Scientist: What are we working with?

Colleague: A designed two-helix minibinder of 65 residues, set against a polyketide cyclase from Alteromonadales.

Target sequence: MSIISQFYDALANDLSLTNIVSEDVTLYASEPVNELHGIDAIKQQYWKILSTSLYNIERRPFIEFDSIHNNHKWIAATGYLIGDFVNDLLGIPATKKPVYLRFTELVQLQNEKIVNYYIIIDFLDVMHQAGVNPLRKSLGHDGLIMPPTTMDGLNPIESYVEQSQQSEQLVLSMLEELGRFDGQSLASMQLENFWHPAFMWYGPAGIGMTRGISDFRKNHQGPFVFSFPDRVVDHKAAIIKKGNYVSTGGWPHMHGSHLAGGWLGLPPSGIKLELRVIDIWRRENNLLKENWVGIDIIHMCKQMGLDVFAMMKDAYHLR
Starting binder sequence: MTPRERYRRAQRKYDKAYAAFMAPRLDASDPNRPLTDRERELLAELDEASRAYMKALYEYERSLR

Scientist: Where does the binder sit?

Colleague: Its two helices lie across target loops at Gly261-Ser269 and Gly305-Asp307, beside the helix carrying Met311 and Asp314. The target's Arg136 lies near helix 1, and its Phe226 near the end of that helix. The site is mostly nonpolar, with a few charges. Structures and binding effects alike come from a prediction model, so treat them as reasonable guesses, not measurements.

Scientist: The first step pairs p.Tyr7Ala with p.Gln11Glu, both on helix 1. Tyr7 only grazes the target's Arg136, while Gln11 packs against it. What happens?

Colleague: Predicted affinity rises, and this becomes the reference. Ala7 has no steady contact, but Glu11 still packs on Arg136 and adds a salt bridge. Opposite charges probably help, though the two changes aren't separated.

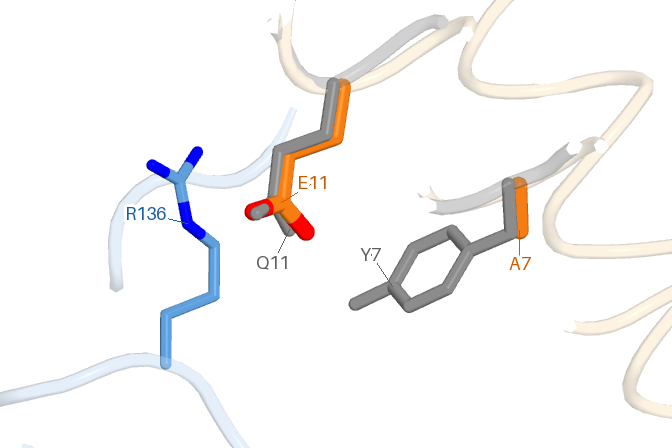
p.Tyr7Ala and p.Gln11Glu near the target's Arg136, with old side chains gray, new ones orange and target residues blue. Only one of the repeated predictions is pictured each time, with dashes for its possible hydrogen bonds; some don't hold up in repeat predictions, and the text doesn't count them.

Scientist: Next is p.Tyr53Phe on helix 2. In the reference, Tyr53 packs on the target's Pro267. Does it need its hydroxyl?

Colleague: Apparently not here: predicted affinity hardly moves, and the reference stays. Phe53 packs on the same proline, so the aromatic ring is probably what counts.

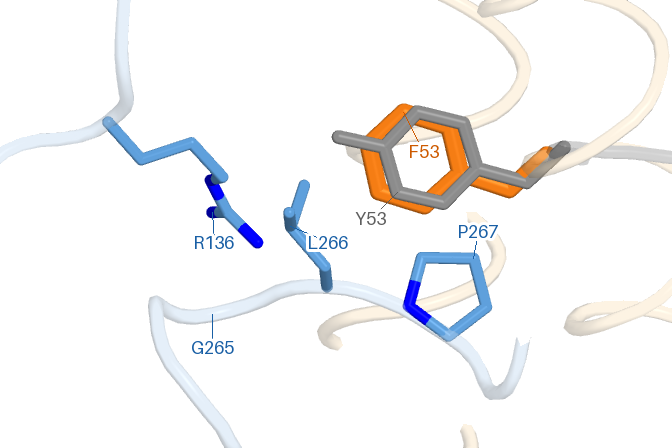
p.Tyr53Phe beside the target's Arg136, Gly265, Leu266 and Pro267.

Scientist: Then p.Leu26Ala, near the end of helix 1, where Leu26 packs on the target's Phe226.

Colleague: Predicted affinity falls, so Leu26 stays. Alanine makes no steady contact; it is likely too small to cover the nonpolar surface.

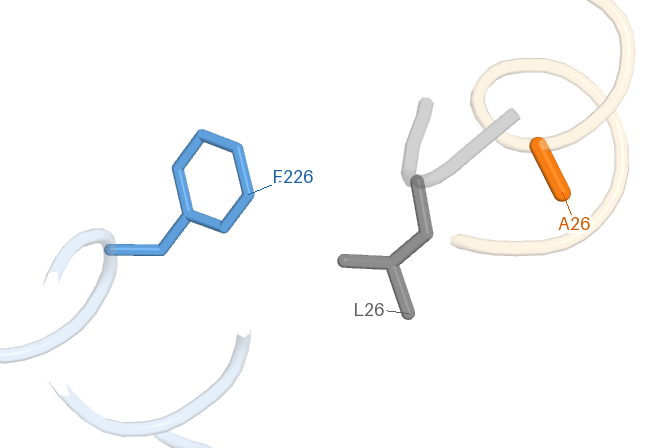
p.Leu26Ala near the target's Phe226.

Scientist: The following step makes three changes on helix 2: p.Met54Phe, p.Tyr58Lys and p.Glu61His. Met54 packs on the target's Pro267, Ser269 and Leu306. Tyr58 packs on Gly305 and Leu306 and hydrogen-bonds to the backbone of Met304. Glu61 packs on Leu306 and Asp307, with its negative charge close to that aspartate's.

Colleague: Predicted affinity drops a long way, and the reference is unchanged. Phe54 loses Leu306, His61 keeps its neighbors, and Lys58 loses every steady contact. Swapping an aromatic for a flexible charge at 58 may be the main harm, but the step can't prove it.

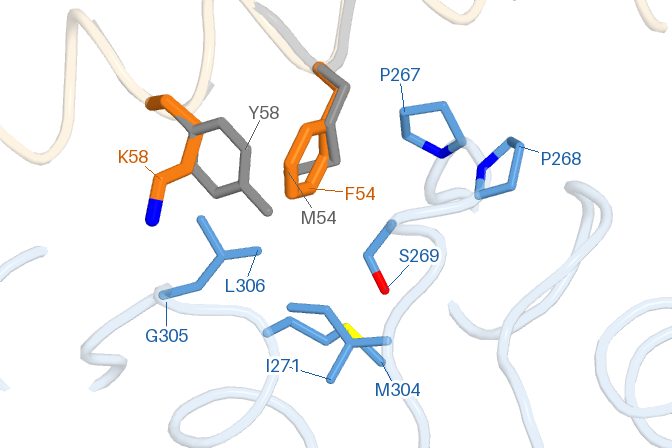
p.Met54Phe and p.Tyr58Lys around the target's Pro267, Pro268, Ser269, Ile271, Met304, Gly305 and Leu306.

Scientist: What about p.Leu57Gly? Leu57 sits mid-helix 2, against the target's Pro267 and Leu306.

Colleague: Another large fall in predicted affinity; the leucine stays. The model can't place the variant reliably, so there are no new contacts to read. Glycine has no side chain to fill that nonpolar spot, which plausibly explains the loss.

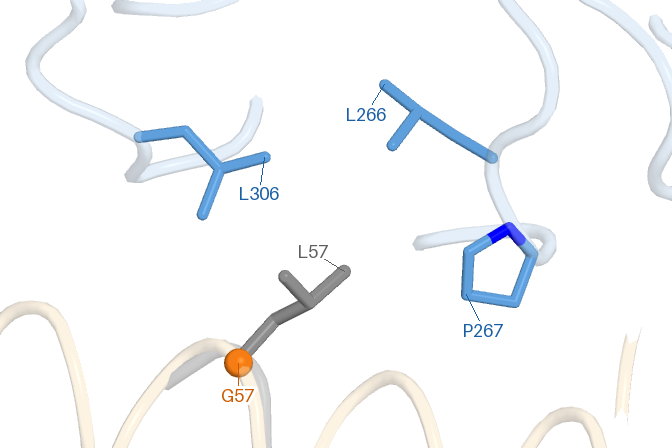
p.Leu57Gly, laid onto the earlier design's pose, near the target's Leu266, Pro267 and Leu306.

Scientist: Now p.Asp15Gln on helix 1. Asp15 forms a salt bridge with the target's Arg136.

Colleague: Predicted affinity falls steeply, so the reference keeps Asp15. Gln15 hydrogen-bonds to the backbone of the target's Gly265 instead, and the neighboring Glu11 also lets go of Arg136. Losing negative charge opposite that arginine likely costs more than the new bond returns.

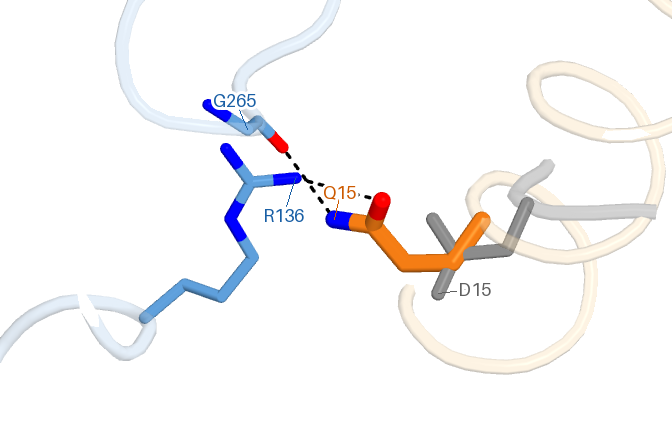
p.Asp15Gln near the target's Arg136 and Gly265.

Scientist: The next step joins p.Tyr18Phe on helix 1 to p.Asp30Ala in the loop. Tyr18 packs on the target's Gly262; Asp30 has no steady contact.

Colleague: Predicted affinity again falls far, and neither change is kept. No dependable pose emerges, so the contacts can't explain the result or divide the blame.

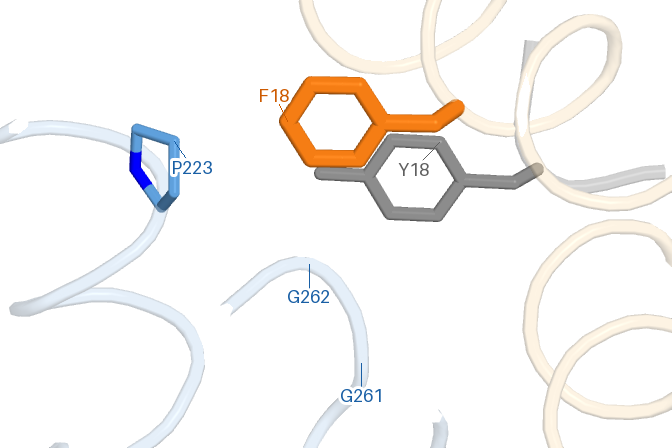
p.Tyr18Phe near the target's Pro223, Gly261 and Gly262.

Scientist: And p.Tyr18Arg, at that same spot against Gly262?

Colleague: Predicted affinity stays about level, and the reference stands. Arg18 makes only slight contact with the target's Gly261 and Gly262. Close packing here may matter little.

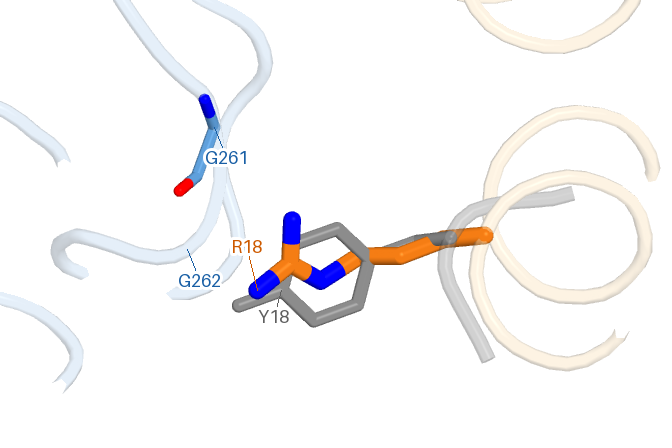
p.Tyr18Arg near the target's Gly261 and Gly262.

Scientist: Then p.Tyr18Phe by itself, again replacing the tyrosine that packs on Gly262?

Colleague: Predicted affinity falls, though less severely than when p.Asp30Ala came along. The reference keeps Tyr18. Phe18 packs on both Gly261 and Gly262, so contacts don't explain the loss. Perhaps a side chain with some polarity suits this position, as tyrosine and arginine both have it.

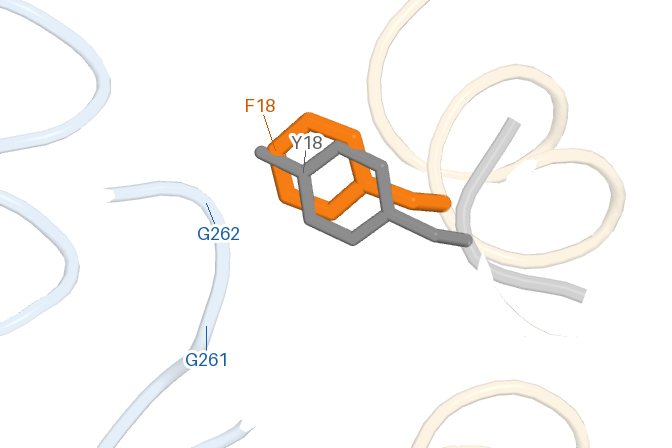
p.Tyr18Phe as a single change, near the target's Gly261 and Gly262.

Scientist: The next pair is p.Tyr53Leu and p.Leu64Tyr, both on helix 2. Tyr53 packs on the target's Pro267; Leu64 packs on Ala310, Met311 and Asp314.

Colleague: Predicted affinity falls heavily, and both original residues stay. The pose is unreliable. Tyrosine may be too bulky or polar where Leu64 fits, but losing the ring at 53 could matter too.

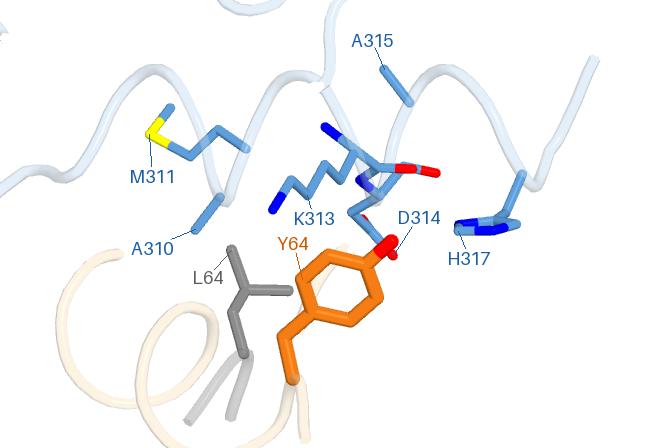
p.Leu64Tyr, laid onto the earlier design's pose, near the target's Ala310, Met311, Lys313, Asp314, Ala315 and His317.

Scientist: How about p.Arg4Ile with p.Tyr14Ser, on helix 1? Arg4 has a salt bridge with the target's Asp314 and packs on Leu318. Tyr14 packs on Leu266 and Pro267 and hydrogen-bonds to the backbone of Gly262 and Leu266.

Colleague: Predicted affinity collapses, so neither is carried forward. With no trustworthy pose, the likeliest reading is that a charge pair and an aromatic ring vanish together, in unknown shares.

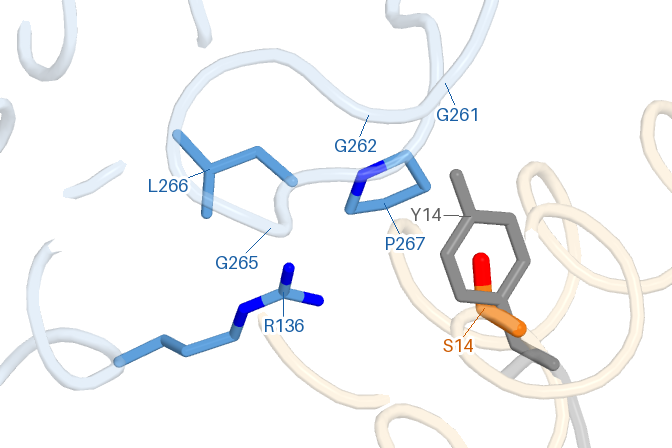
p.Tyr14Ser near the target's Arg136, Gly261, Gly262, Gly265, Leu266 and Pro267.

Scientist: And p.Tyr14His alone, replacing that same tyrosine?

Colleague: Also a large fall in predicted affinity; Tyr14 remains. His14 packs only on the target's Gly261, giving up the earlier hydrogen bonds and packing. Its smaller, more polar ring probably suits this loop poorly.

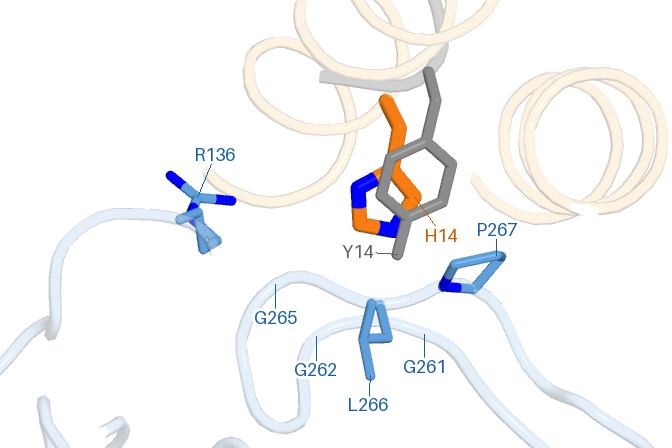
p.Tyr14His near the target's Arg136, Gly261, Gly262, Gly265, Leu266 and Pro267.

Scientist: Next, p.Glu61Ser on helix 2. Glu61 packs on the target's Leu306 and Asp307, its charge close to the aspartate's.

Colleague: Predicted affinity rises, and the serine joins the reference. Ser61 still packs on Leu306 and hydrogen-bonds to the backbone of Gly305 and Asp307. Removing the clash of like charges is the probable gain.

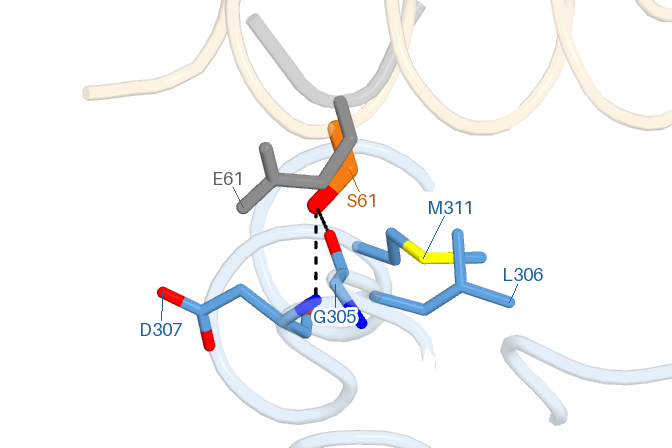
p.Glu61Ser near the target's Gly305, Leu306, Asp307 and Met311.

Scientist: Now three together: p.Tyr14Phe, p.Asn32Phe and p.Ser61Asn. Tyr14 has its hydrogen bonds and packing on the Gly262-Pro267 loop, loop residue Asn32 packs on the target's Gln184, and Ser61 is as you just described.

Colleague: Predicted affinity falls far, and the reference holds. The whole pose shifts: Phe14 packs on the target's Arg136 and Gly265, Phe32 reaches Phe181 and Phe226 among others, and Asn61 bonds to the backbone of Asn133 instead. Asparagine's larger side chain may fit poorly at 61, but the step doesn't isolate it.

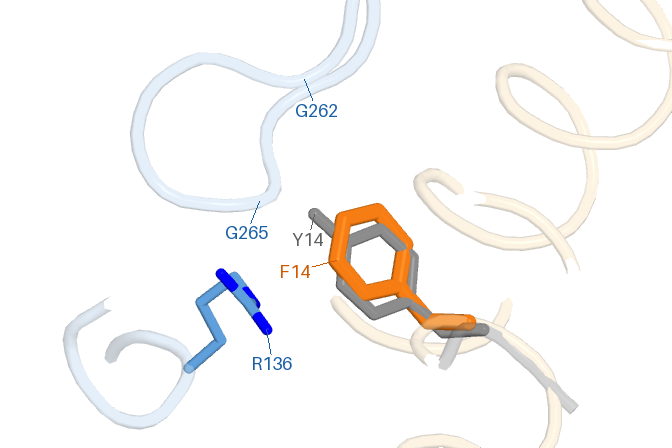
p.Tyr14Phe, with the old binder laid onto the new pose, near the target's Arg136, Gly262 and Gly265.

Scientist: And p.Asn32Phe alone, in place of the asparagine on Gln184?

Colleague: Predicted affinity stays much the same, so it isn't adopted. Phe32 packs on the target's Phe181, Gly183, Gln184, Val225 and Phe226, yet Pro31 loses Gln184 and Ser185, and Leu26 loses Phe226. Those losses may offset the new nonpolar contact.

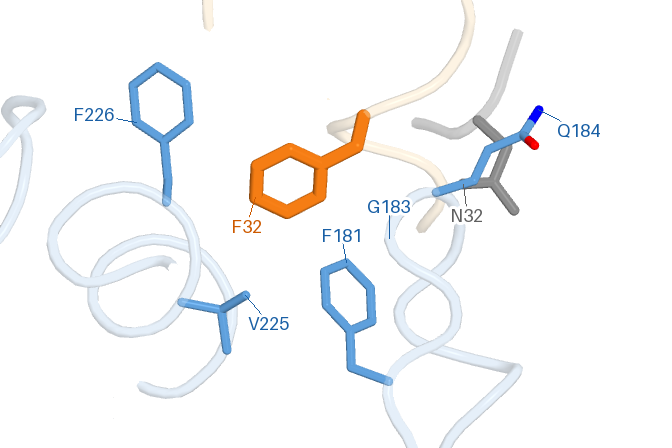
p.Asn32Phe, with the old binder laid onto the new pose, near the target's Phe181, Gly183, Gln184, Val225 and Phe226.

Scientist: Then p.Met54Lys on helix 2. Met54 packs on the target's Pro267, Ser269, Met304 and Leu306.

Colleague: Predicted affinity falls; the methionine stays. Lys54 keeps only Pro267, and a charged side chain is probably a weaker partner for this nonpolar patch.

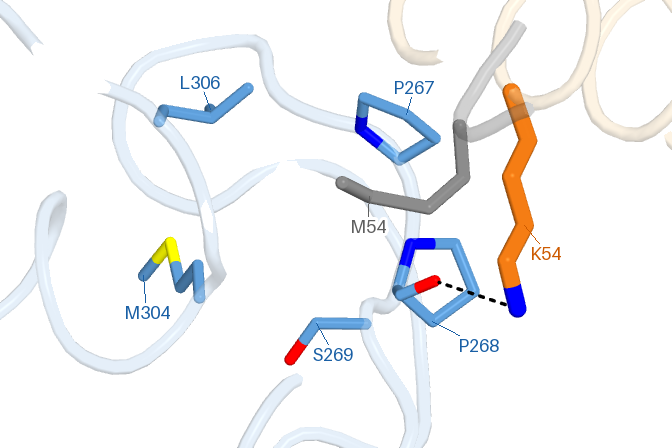
p.Met54Lys near the target's Pro267, Pro268, Ser269, Met304 and Leu306.

Scientist: What if p.Tyr14Phe, p.Asn32Phe and p.Met54Lys are combined? The old residues touch what they did before: Tyr14 the Gly262-Pro267 loop, Asn32 Gln184, and Met54 its four neighbors.

Colleague: Predicted affinity rises, and this is the new reference. Phe14 packs on the target's Gly261 and Gly262, Phe32 on Phe181, Gln184, Val225 and Phe226. Lys54 now packs on Pro267 and Ser269 and hydrogen-bonds to Ser269's backbone. As p.Asn32Phe alone is neutral and p.Met54Lys alone harmful, the gain may come from p.Tyr14Phe or from the changes cooperating.

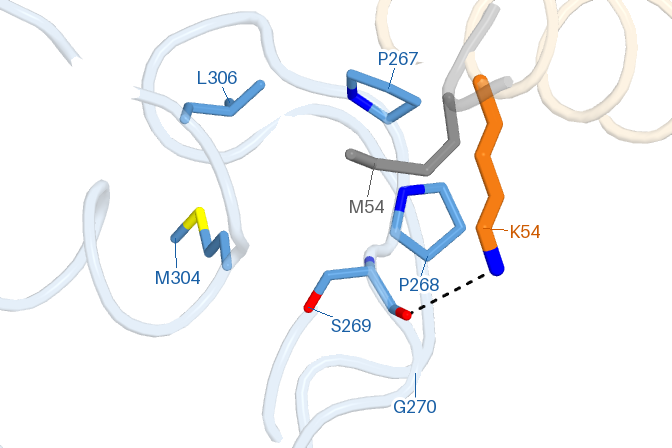
p.Met54Lys in the triple change, near the target's Pro267, Pro268, Ser269, Gly270, Met304 and Leu306.

Scientist: So which design ends up best?

Colleague: That one. It carries p.Tyr7Ala, p.Gln11Glu, p.Tyr14Phe, p.Asn32Phe, p.Met54Lys and p.Glu61Ser, and its predicted affinity is far above the starting design's.

Final binder sequence: MTPRERARRAERKFDKAYAAFMAPRLDASDPFRPLTDRERELLAELDEASRAYKKALYEYSRSLR

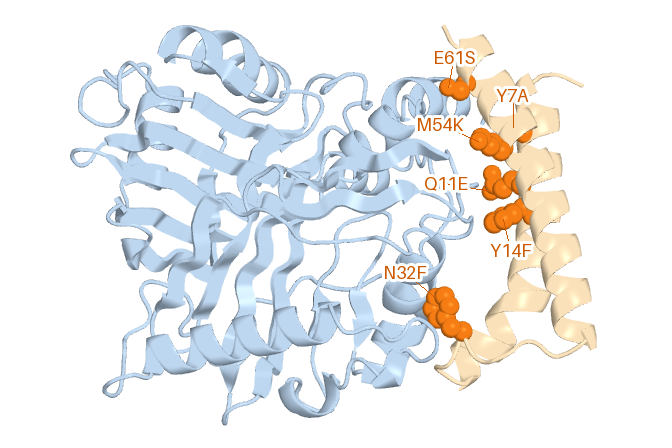
The whole final complex, with the target pale blue, the binder pale orange and the side chains that differ from the start as orange spheres.

Scientist: What does this target want from a binder?

Colleague: The predictions favor negative charge at 11 and 15, facing the target's Arg136; neutral Gln15 does badly. Near Asp307 they favor the reverse: a small, uncharged serine at 61 beats glutamate. Arg4 pairs with Asp314 in the final model, but its value was never tested alone.

Scientist: And the nonpolar positions?

Colleague: Keep leucine at 26 and 57, since alanine and glycine there are costly. Leu64 and Tyr58 look worth keeping too, though both were changed only in company. At 53, an aromatic ring seems enough. At 14, avoid histidine; phenylalanine appears in the best design, but only alongside other changes.

Scientist: Where should a reader stay cautious?

Colleague: At 18, tyrosine or arginine is favored over phenylalanine, for reasons the contacts don't show. Phe32 adds contacts without raising predicted affinity by itself, and Lys54 helps only as part of the final combination. So a change can depend on its partners, and more contacts needn't mean tighter predicted binding.